# Nanobody design against a Gilliamella HigA antidote protein

The target was a HigA-family addiction module antidote protein from Gilliamella.

Target sequence: MIIGAFMEMFNPSHPGEILLDEVLPNTLNMTITDFAKHLGFSRETISRVLHGKAPISPTLAWRLELAGISTARMWLSLQSQYDLWQIKHKSNQPEIIRLVPCIDEDEDILRIAEDRLRNPGKIIEVNVDDL

Starting nanobody, numbered sequentially: QVKLQQSGGGLVQPGGSLRLSCAASESISDLFIMGWYRQAPGNQRELVATILNKSITNYADSVKGRFTISRDNAKNTVYLQMNNLEPGDTAVYYCNLKLLGGSGKFEDYWGQGTQVTVSS

Predicted complex (target, then binder):
Amino acid sequence: MIIGAFMEMFNPSHPGEILLDEVLPNTLNMTITDFAKHLGFSRETISRVLHGKAPISPTLAWRLELAGISTARMWLSLQSQYDLWQIKHKSNQPEIIRLVPCIDEDEDILRIAEDRLRNPGKIIEVNVDDL
Amino acid sequence: QVKLQQSGGGLVQPGGSLRLSCAASESISDLFIMGWYRQAPGNQRELVATILNKSITNYADSVKGRFTISRDNAKNTVYLQMNNLEPGDTAVYYCNLKLLGGSGKFEDYWGQGTQVTVSS
């Protein structure tokens, strides 16, 4: 079971644009100025976030939660997914060589099973937490 | 795919009351907007009321004080309590759900519509 797993998004919108396009109109019915004032930020700071020019900070995410606009965790997750997608799709990236070798977990399981068949009654300890 | 099932509606005399329900077929994520829209013949669909998540509500001026949107936390269901109905409230009422999709954008889902007729 994967607890807290995030679905990978494809070319996600900047989360500030969600606030601008869907949350502010028709639901909050607030201007950018009033929204910023309510959250304790300058209009310029909030406007940059709403137009995708600045990230949703942890402070902003928390104040959104206090205001009843979803959770801080959700906003930060959306921001992280946007940021990661942008980084993955930048041109001219450095080549990074893998430092940790891949381990074939299925082959380890097969080796343990074979050992149990050859040595019945032997207790084989398998630490599933290290997988 | 989320599906919205509406119930309620019908014929009522002026001054009467009705309660509309809208049930979502699946659990709703952390960020969603549900609402009620209405459309009379020959008119554009207009906003009646919205609720953001569980608490932030907004109403069209024409229904403030008469209509109340609410949500059942346990049932993925939103309600519209309509009091003091007037003939001008006659319309097909649509439930709407805006839900964050896999592309990081809101997706709109619409209920099938329910007729409300206010006539003596």

All structures and outcomes here were predicted computationally, and none was measured in an assay.

## The CDR2 edge

Round 1 combined Ser55→Arg and Asn58→Pro in CDR2. The pair was predicted to bind more weakly than the baseline, the best design so far. Ser55 had no stable target contact, while Asn58 hydrogen-bonded to the backbone of target Asn26 and rested against target Thr27. Afterwards, the complex could not be modelled reliably. Proline cannot donate that hydrogen bond and restricts the backbone, but the arginine may also have contributed.

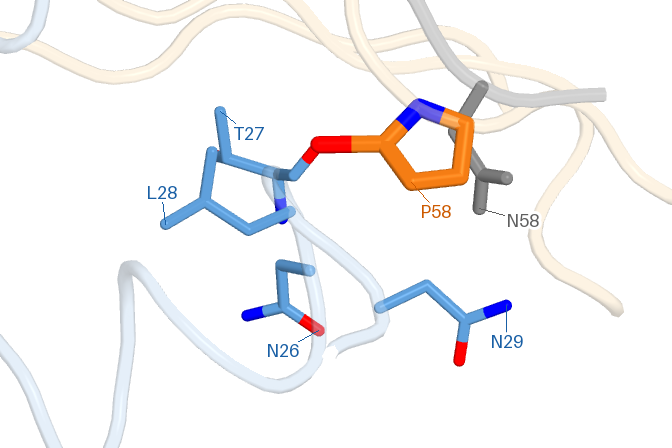
Asn58→Pro near target Asn26, Thr27, Leu28 and Asn29, with the old side chain gray, the new one orange and target residues blue. Only one of the repeated predictions is pictured each time, with dashes for its possible hydrogen bonds; the text goes by what most predictions agree on, which may be fewer bonds.

Round 2 tried Thr57→Gln, also in CDR2, and predicted binding stayed about level. Threonine only grazed target Thr27, and glutamine found no lasting partner. The binder's Asn58 hydrogen bond and Lys105 packing both dropped out without an evident cost. Thr57 stayed.

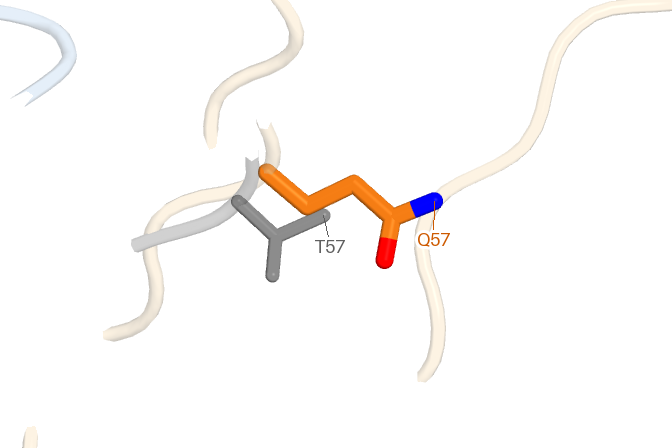
Thr57→Gln, with no target residue close enough to draw.

## CDR1 and the neighbouring CDR2 surface

In round 3, Leu31→Phe in CDR1 was predicted to bind more tightly. Leucine had packed against target Met74 and Trp75. Phenylalanine kept both and also reached target Ile18 and Ser70, suggesting that its broad ring filled this mostly hydrophobic patch better. Phe31 joined the baseline.

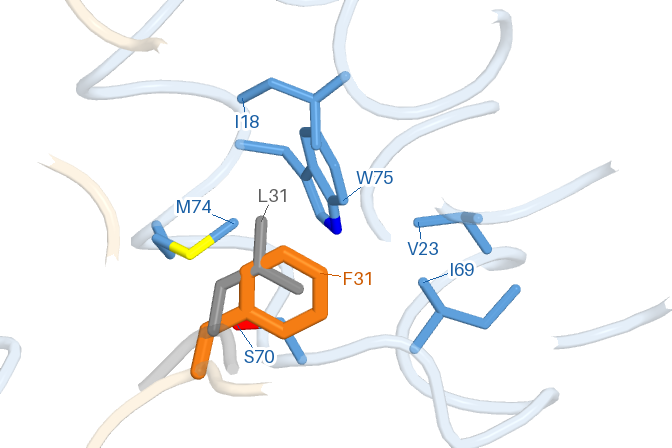
Leu31→Phe among target Ile18, Val23, Ile69, Ser70, Met74 and Trp75.

Round 4 made Asp30→Ser in CDR1, which was predicted to bind more weakly. Asp30 had formed a backbone hydrogen bond to target Ser70 in the starting design, but had no steady contact in this baseline, and neither did serine. The binder's Phe31 lost touch with target Ile18, so the cost may have come indirectly, through the position of the loop. The change was dropped.

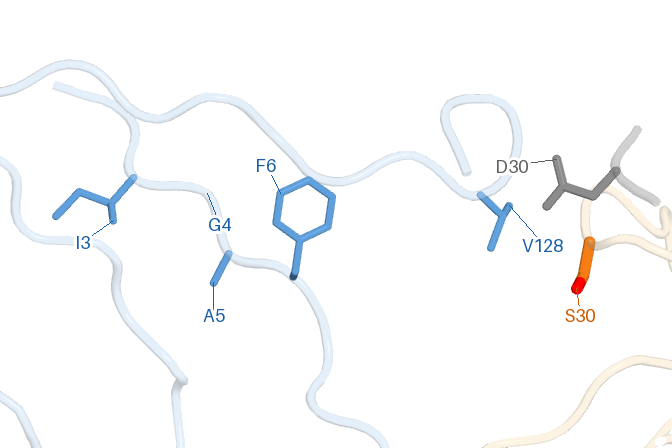
Asp30→Ser with target Ile3, Gly4, Ala5, Phe6 and Val128.

Weaker binding was predicted for round 5, Leu52→Ile in CDR2. Leucine touched target Thr27 and Ile69, whereas isoleucine reached only Thr27. The two are equal in size, but isoleucine branches closer to the backbone, which probably suited this spot less well. Leu52 was retained.

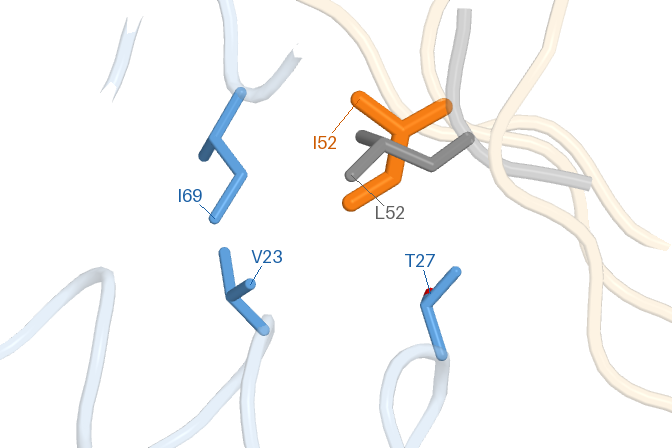
Leu52→Ile beside target Val23, Thr27 and Ile69.

With Ile33→Ser in CDR1, round 6 was predicted to bind far more weakly. Isoleucine had packed against target Glu22, whose side chain has a nonpolar stem, and the small, polar serine hardly reached it. The nanobody shifted: its Phe32 came onto target Ile18 and Val23, while its Phe31 lost target Ile18, Ser70 and Met74. Ile33 apparently helped seat the whole loop, and it was kept.

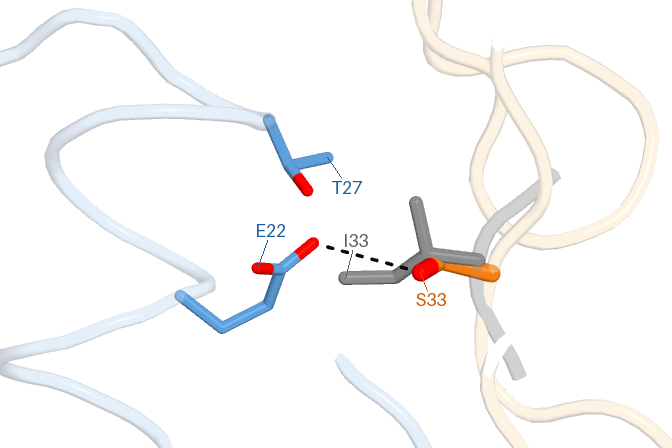
Ile33→Ser next to target Glu22 and Thr27.

Round 7 tested Thr57→Ser in CDR2, with essentially no change in predicted binding. Both residues merely brushed target Thr27. Together with the glutamine result, this suggested a peripheral, tolerant position. The baseline kept threonine.

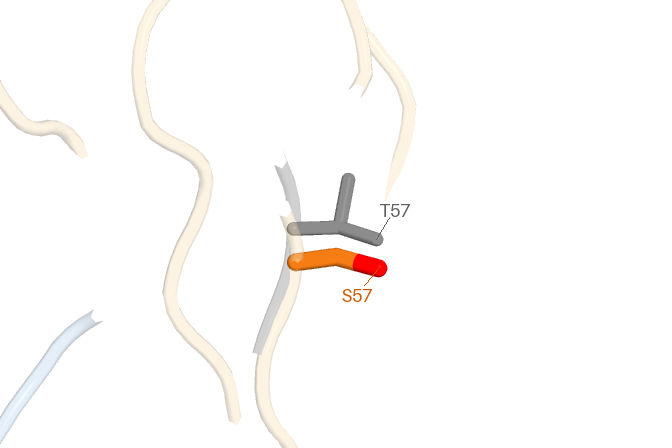
Thr57→Ser, with no target residue within drawing distance.

Glu26→Asn in CDR1, the round 8 change, was predicted to bind about as well as the baseline. Glutamate had made glancing contact with target Met1 and Ile3, and asparagine made none that persisted. Neither the charge nor that touch on the target's N-terminus seemed important, and the change was not adopted.

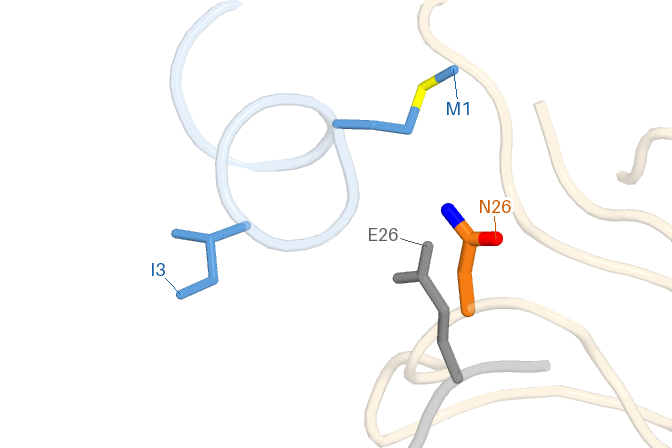
Glu26→Asn near target Met1 and Ile3.

Round 9 introduced Ile56→Leu in CDR2 and left predicted binding roughly where it was. Isoleucine lay against target Leu28 and Gly68. Leucine kept only Leu28, while the binder's Ile33 picked up target Thr27. Either hydrophobic shape seemed acceptable here, in contrast to binder position 52. Ile56 remained.

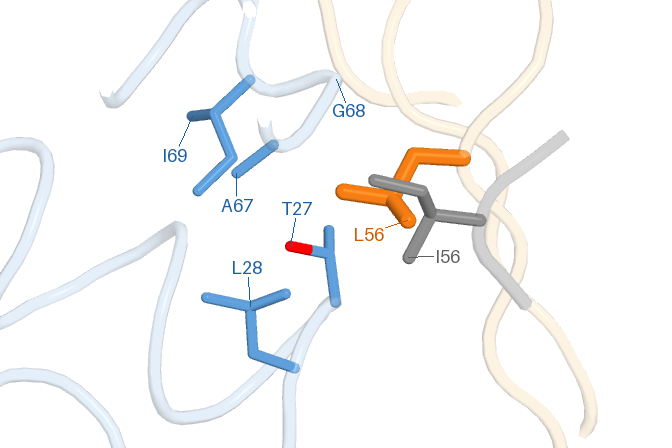
Ile56→Leu with target Thr27, Leu28, Ala67, Gly68 and Ile69.

## CDR3 and the region around target Ser13

Round 10 made Gly104→Asn in CDR3, and the design was predicted to bind more tightly. Glycine had only skimmed target Met9 and Ile18. Asparagine hydrogen-bonded to the backbone of target Ser13 and packed against Ser13 and Ile18, although the binder's Lys105 stopped packing on Ser13. An amide suits the exposed backbone of a target loop, and the added bond and packing plausibly explain the gain. Asn104 was carried forward.

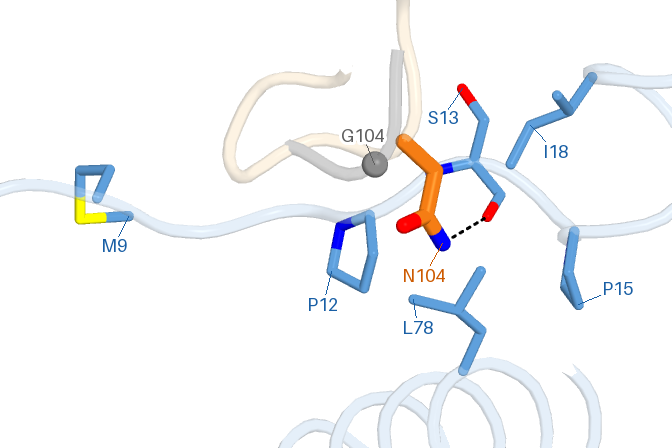
Gly104→Asn among target Met9, Pro12, Ser13, Pro15, Ile18 and Leu78.

Round 11 paired Lys54→Thr in CDR2 with Lys105→Arg in CDR3, and predicted binding was much the same. Neither residue at binder position 54 engaged the target. Lys105 had formed a salt bridge with target Glu17, whereas arginine hydrogen-bonded to target Ser13 and packed against it. This may have been an even trade, though the pairing hid the individual effects. Neither change was taken from this round.

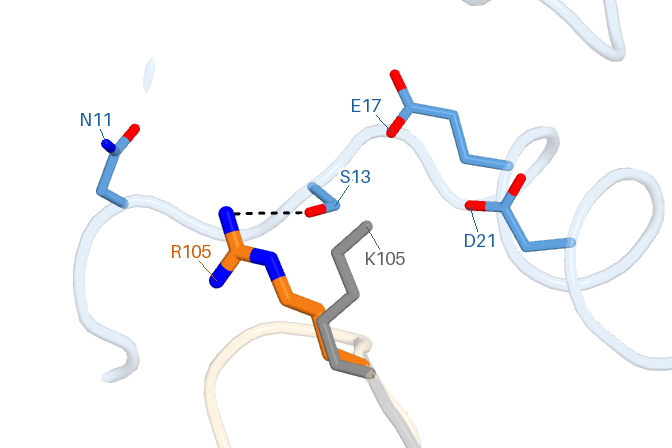
Lys105→Arg near target Asn11, Ser13, Glu17 and Asp21.

In round 12, Asp30→Gly in CDR1 plus Lys105→Arg in CDR3 was predicted to bind more tightly. Glycine, like aspartate, made no steady contact, and arginine again exchanged the salt bridge to target Glu17 for a hydrogen bond to target Ser13. The nanobody also shifted. Its Phe31 gained target Val23 and lost Trp75, its Ser103 bonded to the backbone of target Phe10, and its Leu100 left target Leu78.

Glycine's flexibility may have let CDR1 settle differently. Simply removing the aspartate's charge is a poor explanation, since serine had been unfavorable there. Neither change was tested alone, so the credit belongs to the pair, and both entered the baseline.

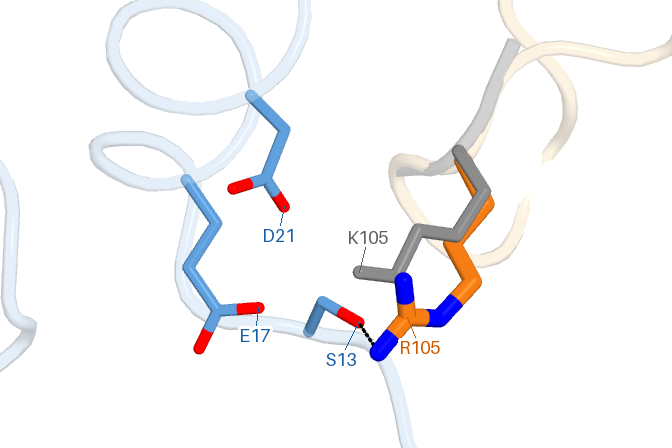
Lys105→Arg with target Ser13, Glu17 and Asp21.

## CDR3 from target Phe10 to Glu22

Round 13 combined Ser103→Gly and Phe106→Leu in CDR3, giving comparable predicted binding. Glycine lost serine's hydrogen bond to the backbone of target Phe10 but kept the backbone-to-backbone bond with target Ser13. Leucine covered target Ile18 and Glu22 as phenylalanine had, suggesting that a ring was not essential.

Elsewhere, the binder's Lys98 formed a salt bridge with target Glu22, its Leu100 moved from target Ile18 to Met74 and Leu78, and its Phe31 lost target Val23. These gains and losses may have balanced. The baseline stood.

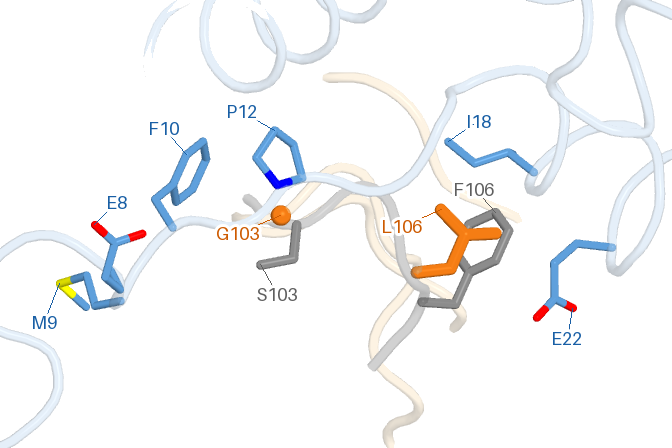
Ser103→Gly and Phe106→Leu with target Glu8, Met9, Phe10, Pro12, Ile18 and Glu22.

Round 14, Leu100→Ile in CDR3, was predicted to bind more weakly. Leucine packed on target Ile18, and isoleucine added target Met74 and Leu78. The binder's Asn58 gained packing on target Asn26, and its Asn104 gained packing on target Pro12 and a bond to the backbone of target Leu78. Only the bond from binder Ser103 to target Phe10 was lost. These mostly richer contacts do not explain the result. Leu100 stayed.

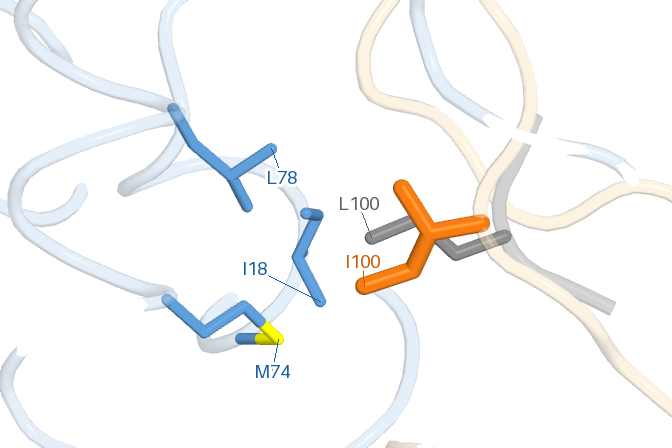
Leu100→Ile against target Ile18, Met74 and Leu78.

Round 15 tested Ser103→Gly alone in CDR3, and predicted binding hardly moved. The bond to target Phe10 disappeared, while the backbone pairing with target Ser13, which needs no side chain, survived. The serine hydroxyl therefore looked dispensable, making its lost bond an unlikely explanation for round 14. Ser103 was kept.

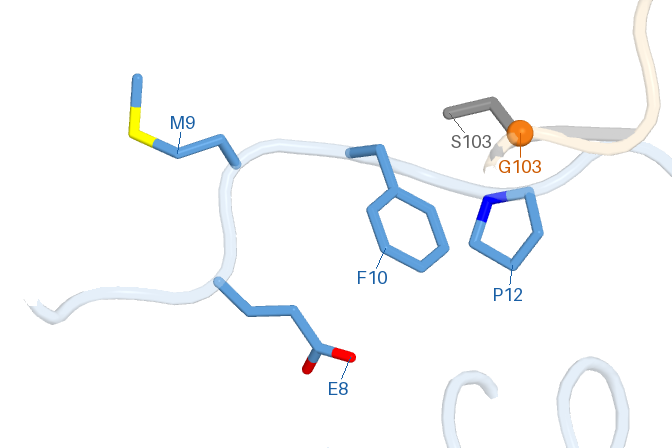
Ser103→Gly near target Glu8, Met9, Phe10 and Pro12.

## What this target wants from a binder

The best design came from round 12 and carried Asp30→Gly, Leu31→Phe, Gly104→Asn and Lys105→Arg. It was predicted to bind far more tightly than the starting nanobody, with a confidently modelled interface.

Final sequence: QVKLQQSGGGLVQPGGSLRLSCAASESISGFFIMGWYRQAPGNQRELVATILNKSITNYADSVKGRFTISRDNAKNTVYLQMNNLEPGDTAVYYCNLKLLGGSNRFEDYWGQGTQVTVSS

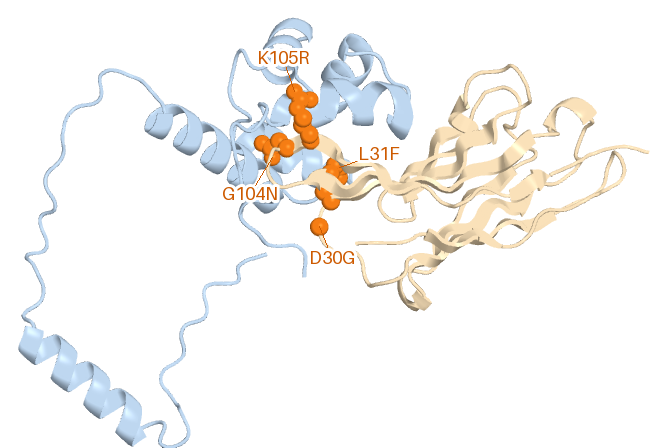
The final complex, with the target pale blue, the binder pale orange and side chains that differ from the start as orange spheres.

The predictions favor a hydrophobic centre. That means an aromatic ring at binder position 31 over target Ile18, Val23, Ile69 and Met74, supported by a bulky nonpolar residue at binder position 33. Leucine was preferred to isoleucine at binder positions 52 and 100, while positions 56 and probably 106 accepted another hydrophobic shape.

Around that centre, the predictions favor polar groups that reach the target's backbone. In the final model, binder Thr50 and Asn58 bonded to target Asn26, binder Asn53 to target Gly68, and binder Asn104 to target Ser13. Of these, only Asn104 was tested in isolation. Gly30 and Arg105 were favored as a pair, while binder positions 26, 57 and 103 tolerated the substitutions tried.

The predictions argue most strongly against a small polar residue at binder position 33. They also disfavor serine at 30, isoleucine at 52 or 100, and the combination of Arg55 with Pro58.